Q: What surface of the target does the binder cover?

A: The target is an alphaproteobacterial DUF1476 domain-containing protein. The binder, a 67-residue minibinder, lays two helices across a mostly helical surface where hydrophobic side chains sit among charged ones. All structures here are computed, and each change in binding reflects how a prediction model rates that variant's interface, with nothing measured.

Q: Here are the starting sequences.

Target: MKTYDNPGKASEKKFVLEAQQEFKAESRRNKKLAVWVGELLGKSEKETKSYVTEVIMADMEEAGDEDVFRKIRADLDAANLDISDTVLRDRMRLLMEEAREEIAAEAGLL

Binder: GGDSSEDDRKIMMELIIEILRLYAQYEELIDDDGDDPVQRKFIKKLQKKLKYAEKMLAKVEKKMKSQ

The two are predicted to dock like this:
Amino acid sequence: MKTYDNPGKASEKKFVLEAQQEFKAESRRNKKLAVWVGELLGKSEKETKSYVTEVIMADMEEAGDEDVFRKIRADLDAANLDISDTVLRDRMRLLMEEAREEIAAEAGLL
Amino acid sequence: GGDSSEDDRKIMMELIIEILRLYAQYEELIDDDGDDPVQRKFIKKLQKKLKYAEKMLAKVEKKMKSQ
């Protein structure tokens, strides 16, 4: 009897796991970003909970940074906060790296 | 020939990925007292997207089993 390796199934499992980890990190980043911006905007604890949902929902249609960036940019502009696009994008990048570390630690990968 | 079965597996994988992405978003929500209209709007959108993705996944899985 002959056994076959199924490399497609192994690579599919790896792909799914890696994507799941990245999605968890992206969602964590959006939560962390919403908390930070909420502090800048002077939001209460209750308002911050709602704002976390708003920011996560902005990213709901597709993964990536641009819908979230546009949401945050608009909110900062409406509040007349003079945060540059460069500062915002740098903050998003830093928070994504923090989120990746947190998710990896929670999964036992560190 | 064989690329039809490969296409179905790609679609299946994309649907699984979408479902996982939606759950990852849900997991980061902060608990509310059940009266936040923004969170209710999100949950409604999430449920609609999950229902569609799960329905399409079931169809692809049945198609693949019949091949």

Taking this binder as the current lead, what do L29F and F42V do?

A: They are expected to hurt. Binder position 29, in the first helix, shifts from target Thr53 to Ile56. In the second helix, the smaller Val42 keeps target Thr53 and Met57 but loses Ile56 and Met60. Either mutation could be responsible.

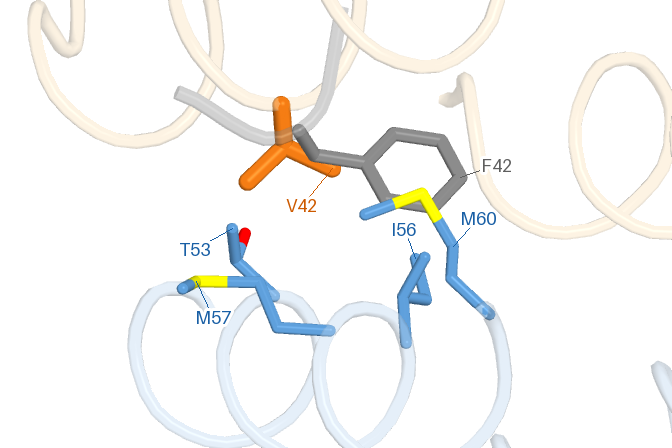
F42V beside target Thr53, Ile56, Met57 and Met60, with the old side chain gray, the new one orange and target residues blue. Here and below, any dashes link polar atoms that lie close in one sampled model; the discussion ignores those that don't recur across predictions.

Q: What about I16E, E28W and D31Q?

A: This variant is a much poorer predicted binder. Tryptophan at 28 finds hydrophobic contacts but cannot keep glutamate's salt bridge to target Arg28. Binder position 31 loses its backbone hydrogen bond to target Lys49, while position 16 remains marginal.

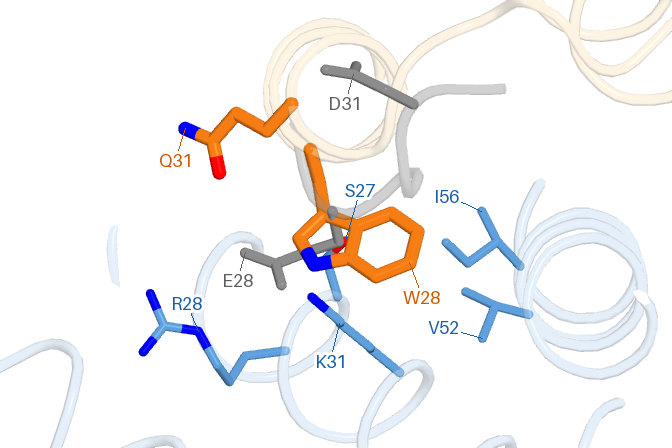
E28W and D31Q with target Ser27, Arg28, Lys31, Val52 and Ile56.

Q: And M13Y, A24N and L29I?

A: The calculation strongly disfavors them. Binder Tyr13 adds a hydrogen bond to target Glu12, Ile29 retains target Thr53, and Asn24 loses target Lys24. These modest shifts hardly explain the drop, though asparagine is less suited to a helix than alanine.

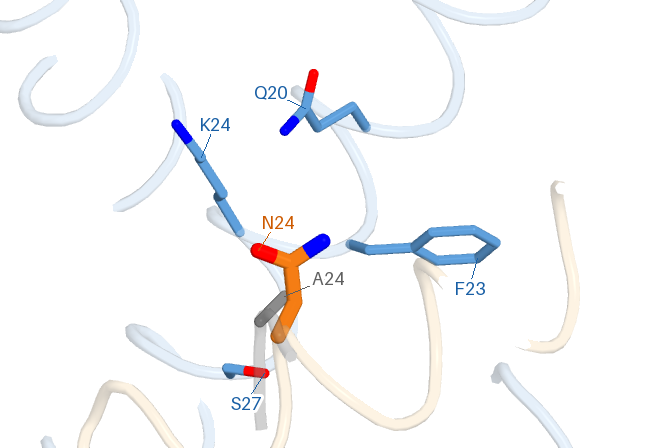
A24N among target Gln20, Phe23, Lys24 and Ser27.

Q: How do E27F and F42L fare?

A: They are predicted to be very harmful. Binder position 27 goes from grazing target Lys24 to having no stable contact, and Leu42 loses target Ile56. Binder Ile30 also comes away from target Lys31, Lys49 and Val52, suggesting that the end of the first helix shifts.

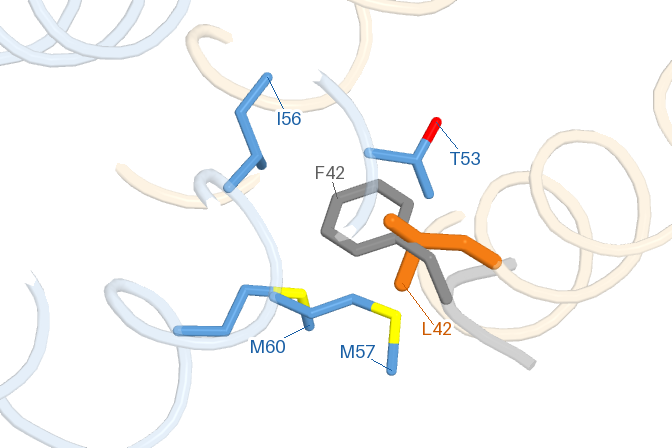
F42L facing target Thr53, Ile56, Met57 and Met60.

Q: What follows from Q25M and E28P?

A: The pair is predicted to be harmless, and the current lead stays. Binder Met25 still rests on target Ile56 and Met60, without glutamine's hydrogen bonds. Pro28 gives up the salt bridge to target Arg28 and touches Ile56, so that bridge appears dispensable here.

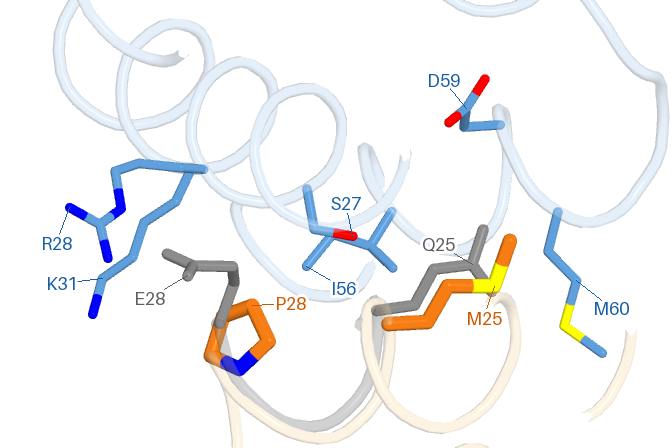
Q25M and E28P near target Ser27, Arg28, Ile56, Asp59 and Met60.

Q: What happens with I17R, R21E and K41G?

A: They are expected to reduce affinity sharply, and no reliable pose emerges. Binder Ile17 lay against target Phe15, Val16 and Phe23, an awkward place for a charge. Arg21 donated hydrogen bonds to the backbone of target Asp59 and Met60, which glutamate cannot do. Glycine may also loosen the second helix at 41, which only brushed target Met57.

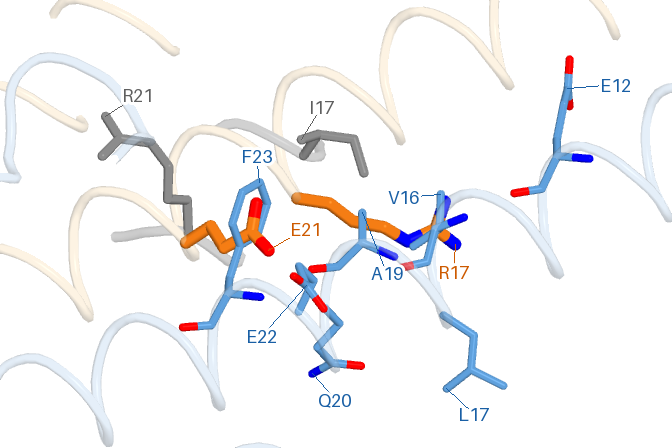
I17R and R21E laid onto the current lead's pose, near target Val16, Ala19 and Phe23.

Q: And R21G with K49T?

A: These are expected to hurt badly, with the binder's placement left uncertain. Glycine removes the side chain that rested on target Phe23 and reached the backbone beyond. Binder Lys49 had touched target Met60 and paired with Glu61, a reach threonine probably lacks.

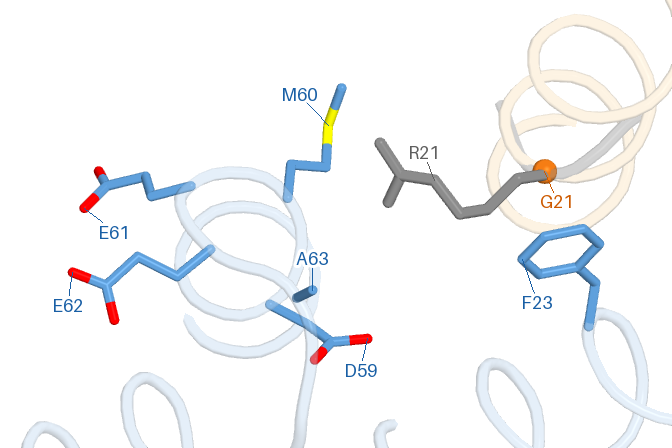
R21G with target Phe23 and the stretch from Asp59 to Ala63.

Q: What do I17F, R21F and V38I do?

A: Predicted affinity is about unchanged, so they are not kept. Binder Phe17 adds target Ala19 to its contacts, while Ile38 loses target Thr53 and Glu54. Phe21 gives up arginine's hydrogen bonds but lies against target Phe23 and Met60, so hydrophobic packing may compensate.

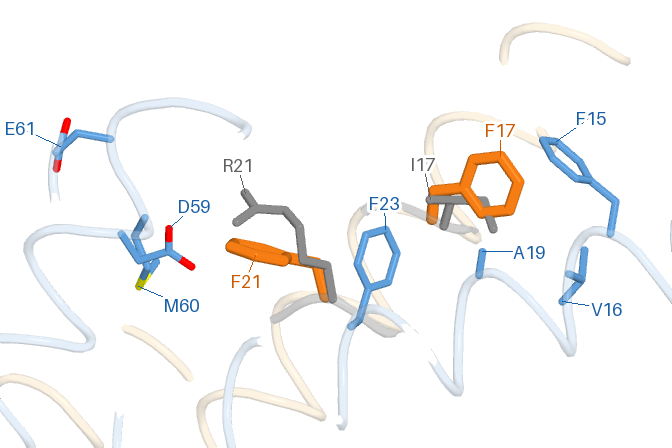
I17F and R21F with target Phe15, Val16, Ala19, Phe23 and Met60.

Q: How about I16L and D31E?

A: The calculation is indifferent, and the current lead stands. Binder Leu16 meets target Val16 more fully, and Glu31 preserves the backbone hydrogen bond to target Lys49. Both mutations conserve the original chemistry.

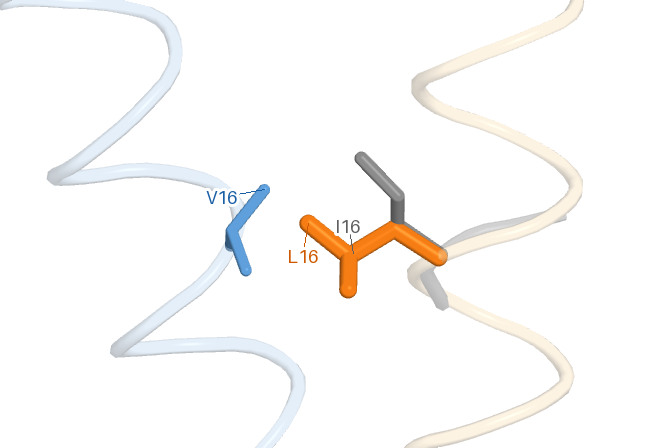
I16L next to target Val16.

Q: What about M13L and A24L?

A: They give a far poorer predicted binder, without a dependable pose. Binder Met13 had covered target Glu12 and Val16, and Ala24 sat against target Phe23 and Lys24. Leucine may crowd the latter spot, but as with A24N, position 13 changes too.

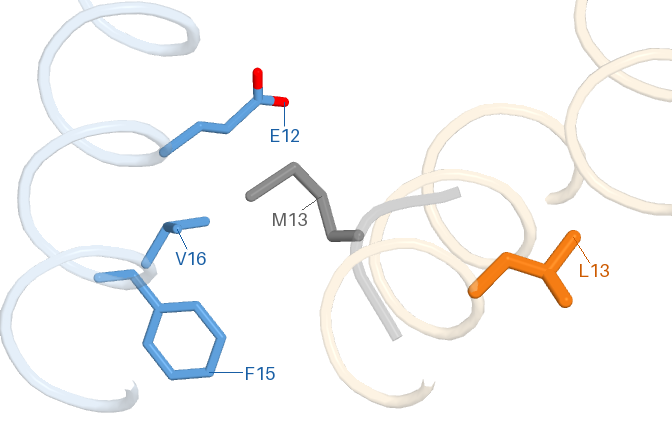
M13L laid onto the current lead's pose, beside target Glu12, Phe15 and Val16.

Q: What comes of D32N, V38K and F42A?

A: They are expected to enhance affinity, and this variant becomes the current lead. Binder Asp32 had no lasting contact, whereas Asn32 hydrogen-bonds to target Thr53 and the backbone of Lys49. Lys38 adds a salt bridge to target Glu54 and a hydrogen bond to Ser50, both impossible for valine. Ala42 touches only target Met57. The new polar contacts may outweigh the lost packing, or the smaller residue may let the helices settle; no mutation can be credited alone.

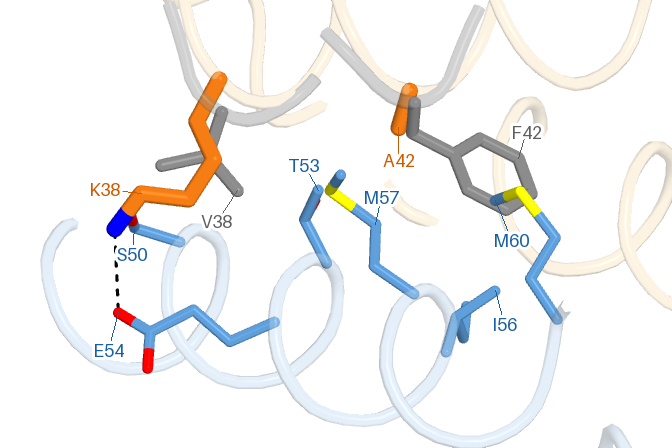
V38K and F42A with target Ser50, Thr53, Glu54, Ile56, Met57 and Met60.

Q: From there, what do Q25V and N32D do?

A: They are predicted to be harmless and are not adopted. Binder Val25 trades hydrogen bonds for contact with target Ile56. Asp32 loses asparagine's hydrogen bonds, while binder Asp33 gains a salt bridge to target Lys49. Asn32 therefore seems not to be essential.

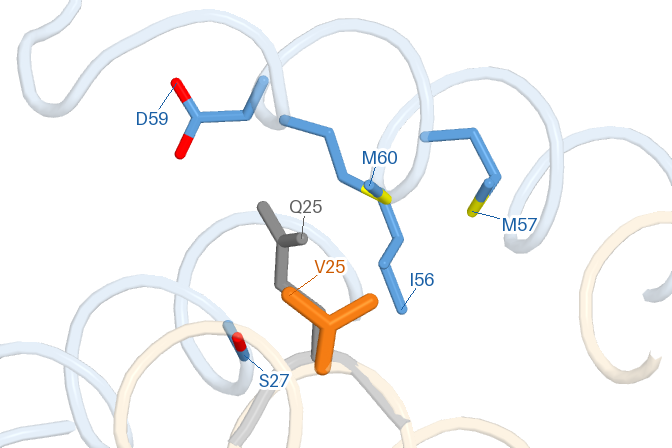
Q25V among target Ser27, Ile56, Met57, Asp59 and Met60.

Q: And I16L, L29Q and D33Y?

A: The calculation disfavors them heavily and finds no trustworthy pose. Binder Ile16 had touched target Tyr4, Pro7 and Val16, but leucine was tolerated there earlier. Suspicion falls more on polar Gln29, replacing a leucine against target Thr53 and Ile56, or on Tyr33, removing a loop charge near target Lys49.

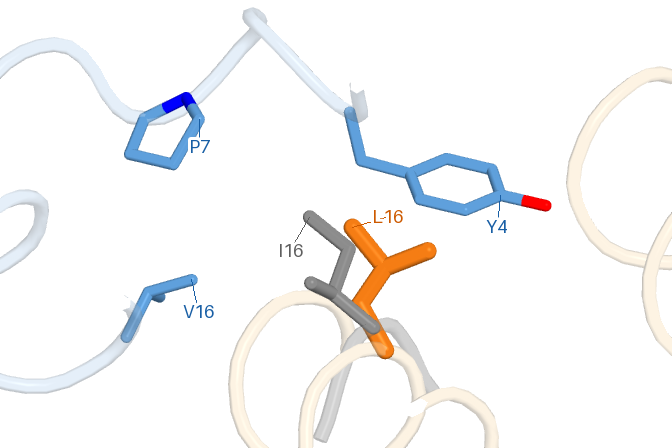
I16L laid onto the current lead's pose, near target Tyr4, Pro7 and Val16.

Q: What about D7A, L20A and D31A?

A: Little change in affinity is expected, and the current lead remains. Binder position 7 has no stable contact either way, and Ala20 still touches target Gln20 and Phe23. Ala31 loses a salt bridge to target Lys31, apparently at little cost.

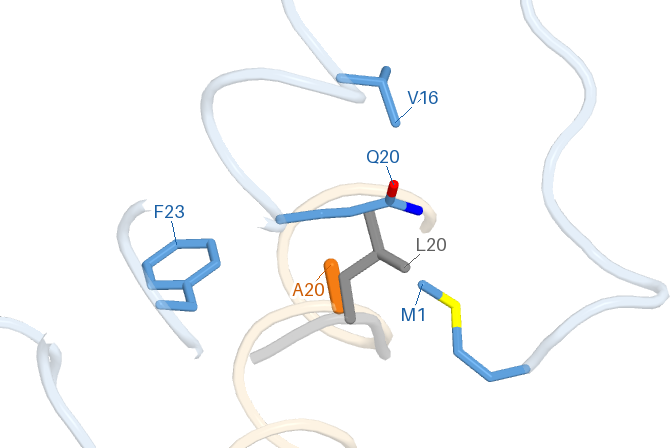
L20A with target Met1, Val16, Gln20 and Phe23.

Q: How do R21Y and L46E fare?

A: They are predicted to be severely harmful, leaving the pose unresolved. Tyrosine replaces the arginine that bonded to the backbone of target Asp59 and Met60. Since phenylalanine was tolerated at 21, the likelier problem is Glu46, which puts a charge where the binder's leucine met hydrophobic target Met60.

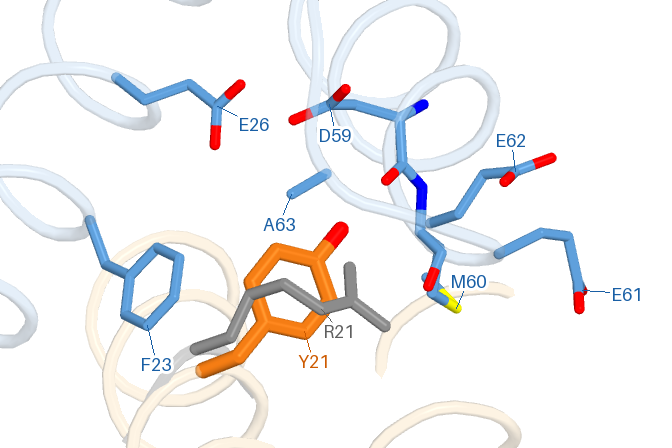
R21Y laid onto the current lead's pose, near target Phe23, Asp59, Met60 and Glu62.

Q: What do I17L and Q39S do?

A: They are expected to help, and both pass into the current lead. Binder Leu17 keeps target Phe15 and Phe23 while releasing Val16. Gln39 only skimmed target Thr53, but the shorter serine sits against it and forms a hydrogen bond. Binder Arg21 also gains a bond to the backbone of target Glu61. A closer fit is plausible, though the two contributions cannot be separated.

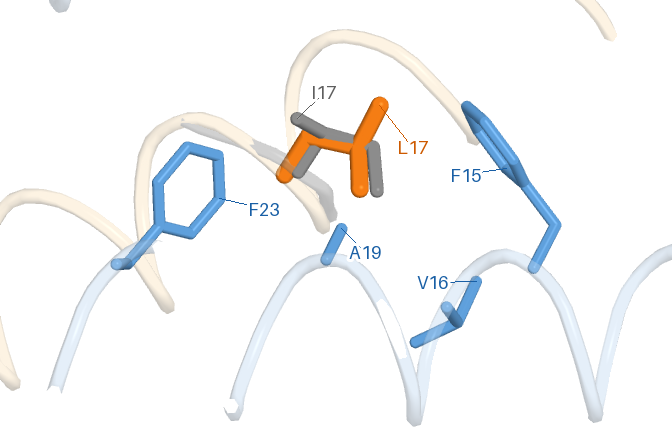
I17L among target Phe15, Val16, Ala19 and Phe23.

Q: And L20K, Q25M and G34S?

A: The calculation shows no real preference, so they are left out. Binder Lys20 keeps target Gln20 and Phe23 and adds Val16, presumably using its long hydrocarbon stem. Met25 exchanges a hydrogen bond to target Asp59 for contact with Met57, and Ser34 in the loop draws closer to target Lys49.

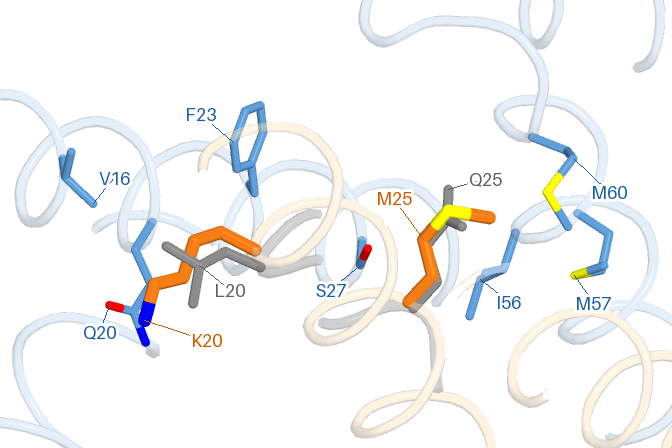
L20K and Q25M with target Val16, Gln20, Phe23, Ile56, Met57 and Met60.

Q: What happens with R21Q, E28D and K38E?

A: This is a poorer predicted binder. Its Gln21 retains only target Phe23, losing the backbone hydrogen bonds without phenylalanine's contact with Met60. The shorter Asp28 keeps the salt bridge to target Arg28 but loses Lys31 and Ile56. Glu38 breaks the bridge to target Glu54 and may repel it.

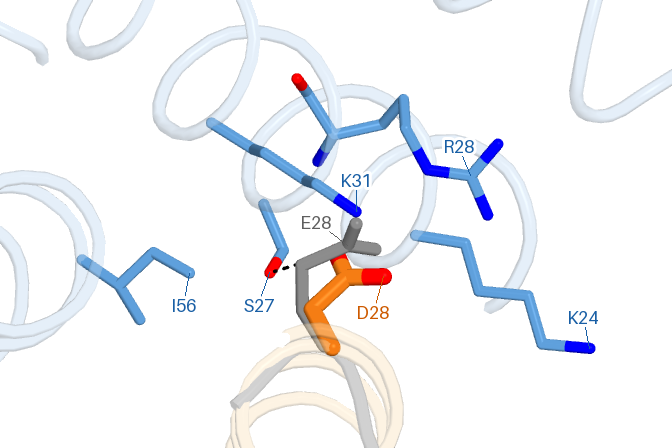
E28D near target Lys24, Ser27, Arg28, Lys31 and Ile56.

Q: What about K44R and A53L?

A: They are predicted to be harmless and are not retained. Both lie in the binder's second helix, and neither holds a target contact before or after.

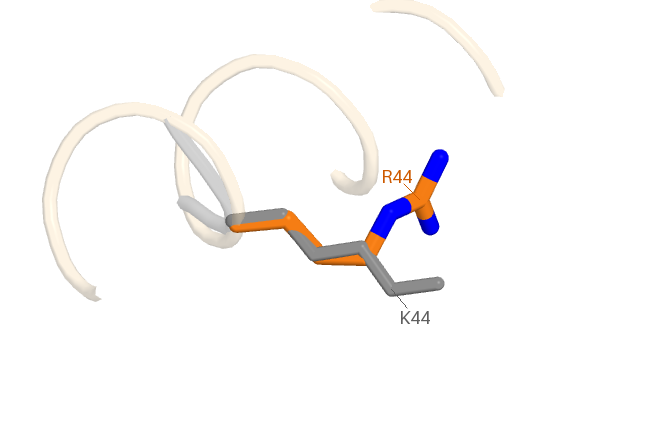
K44R, with no target residue close enough to be drawn.

Q: Which design comes out best overall?

A: The one carrying I17L, D32N, V38K, Q39S and F42A. It is a better predicted binder than the start, with a confidently modelled interface.

Final sequence: GGDSSEDDRKIMMELILEILRLYAQYEELIDNDGDDPKSRKAIKKLQKKLKYAEKMLAKVEKKMKSQ

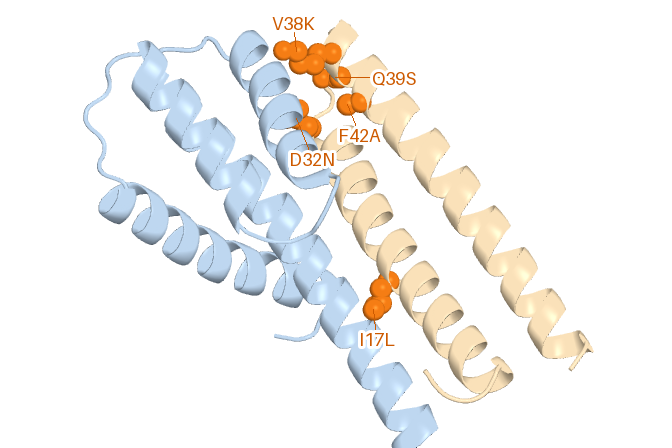
The final complex, with the target pale blue, the binder pale orange and side chains that differ from the start as orange spheres.

Q: What does this target want from a binder?

A: The predictions favor hydrophobic cover for two patches: binder position 17 against target Phe15 and Phe23, and leucines at 29 and 46 against target Thr53, Ile56, Met57 and Met60. Between them, binder Arg21 lies on target Phe23 and bonds to the backbone from Asp59 to Glu61, although phenylalanine is tolerated in one combination.

Toward target Thr53 and Glu54, the favored arrangement is lysine at binder position 38, a small hydrogen-bonding serine at 39 and alanine at 42. Binder Met13 and Ala24 are safest left alone, while positions 20 and 25 accept varied side chains.

The calculation disfavors variants with a charge at binder position 17 or 46, an acid at 38, a replacement for Leu29, a larger residue at 24, or glycine, glutamate, glutamine or tyrosine at 21. Each was tried alongside other mutations, so these warnings remain inferences from predictions.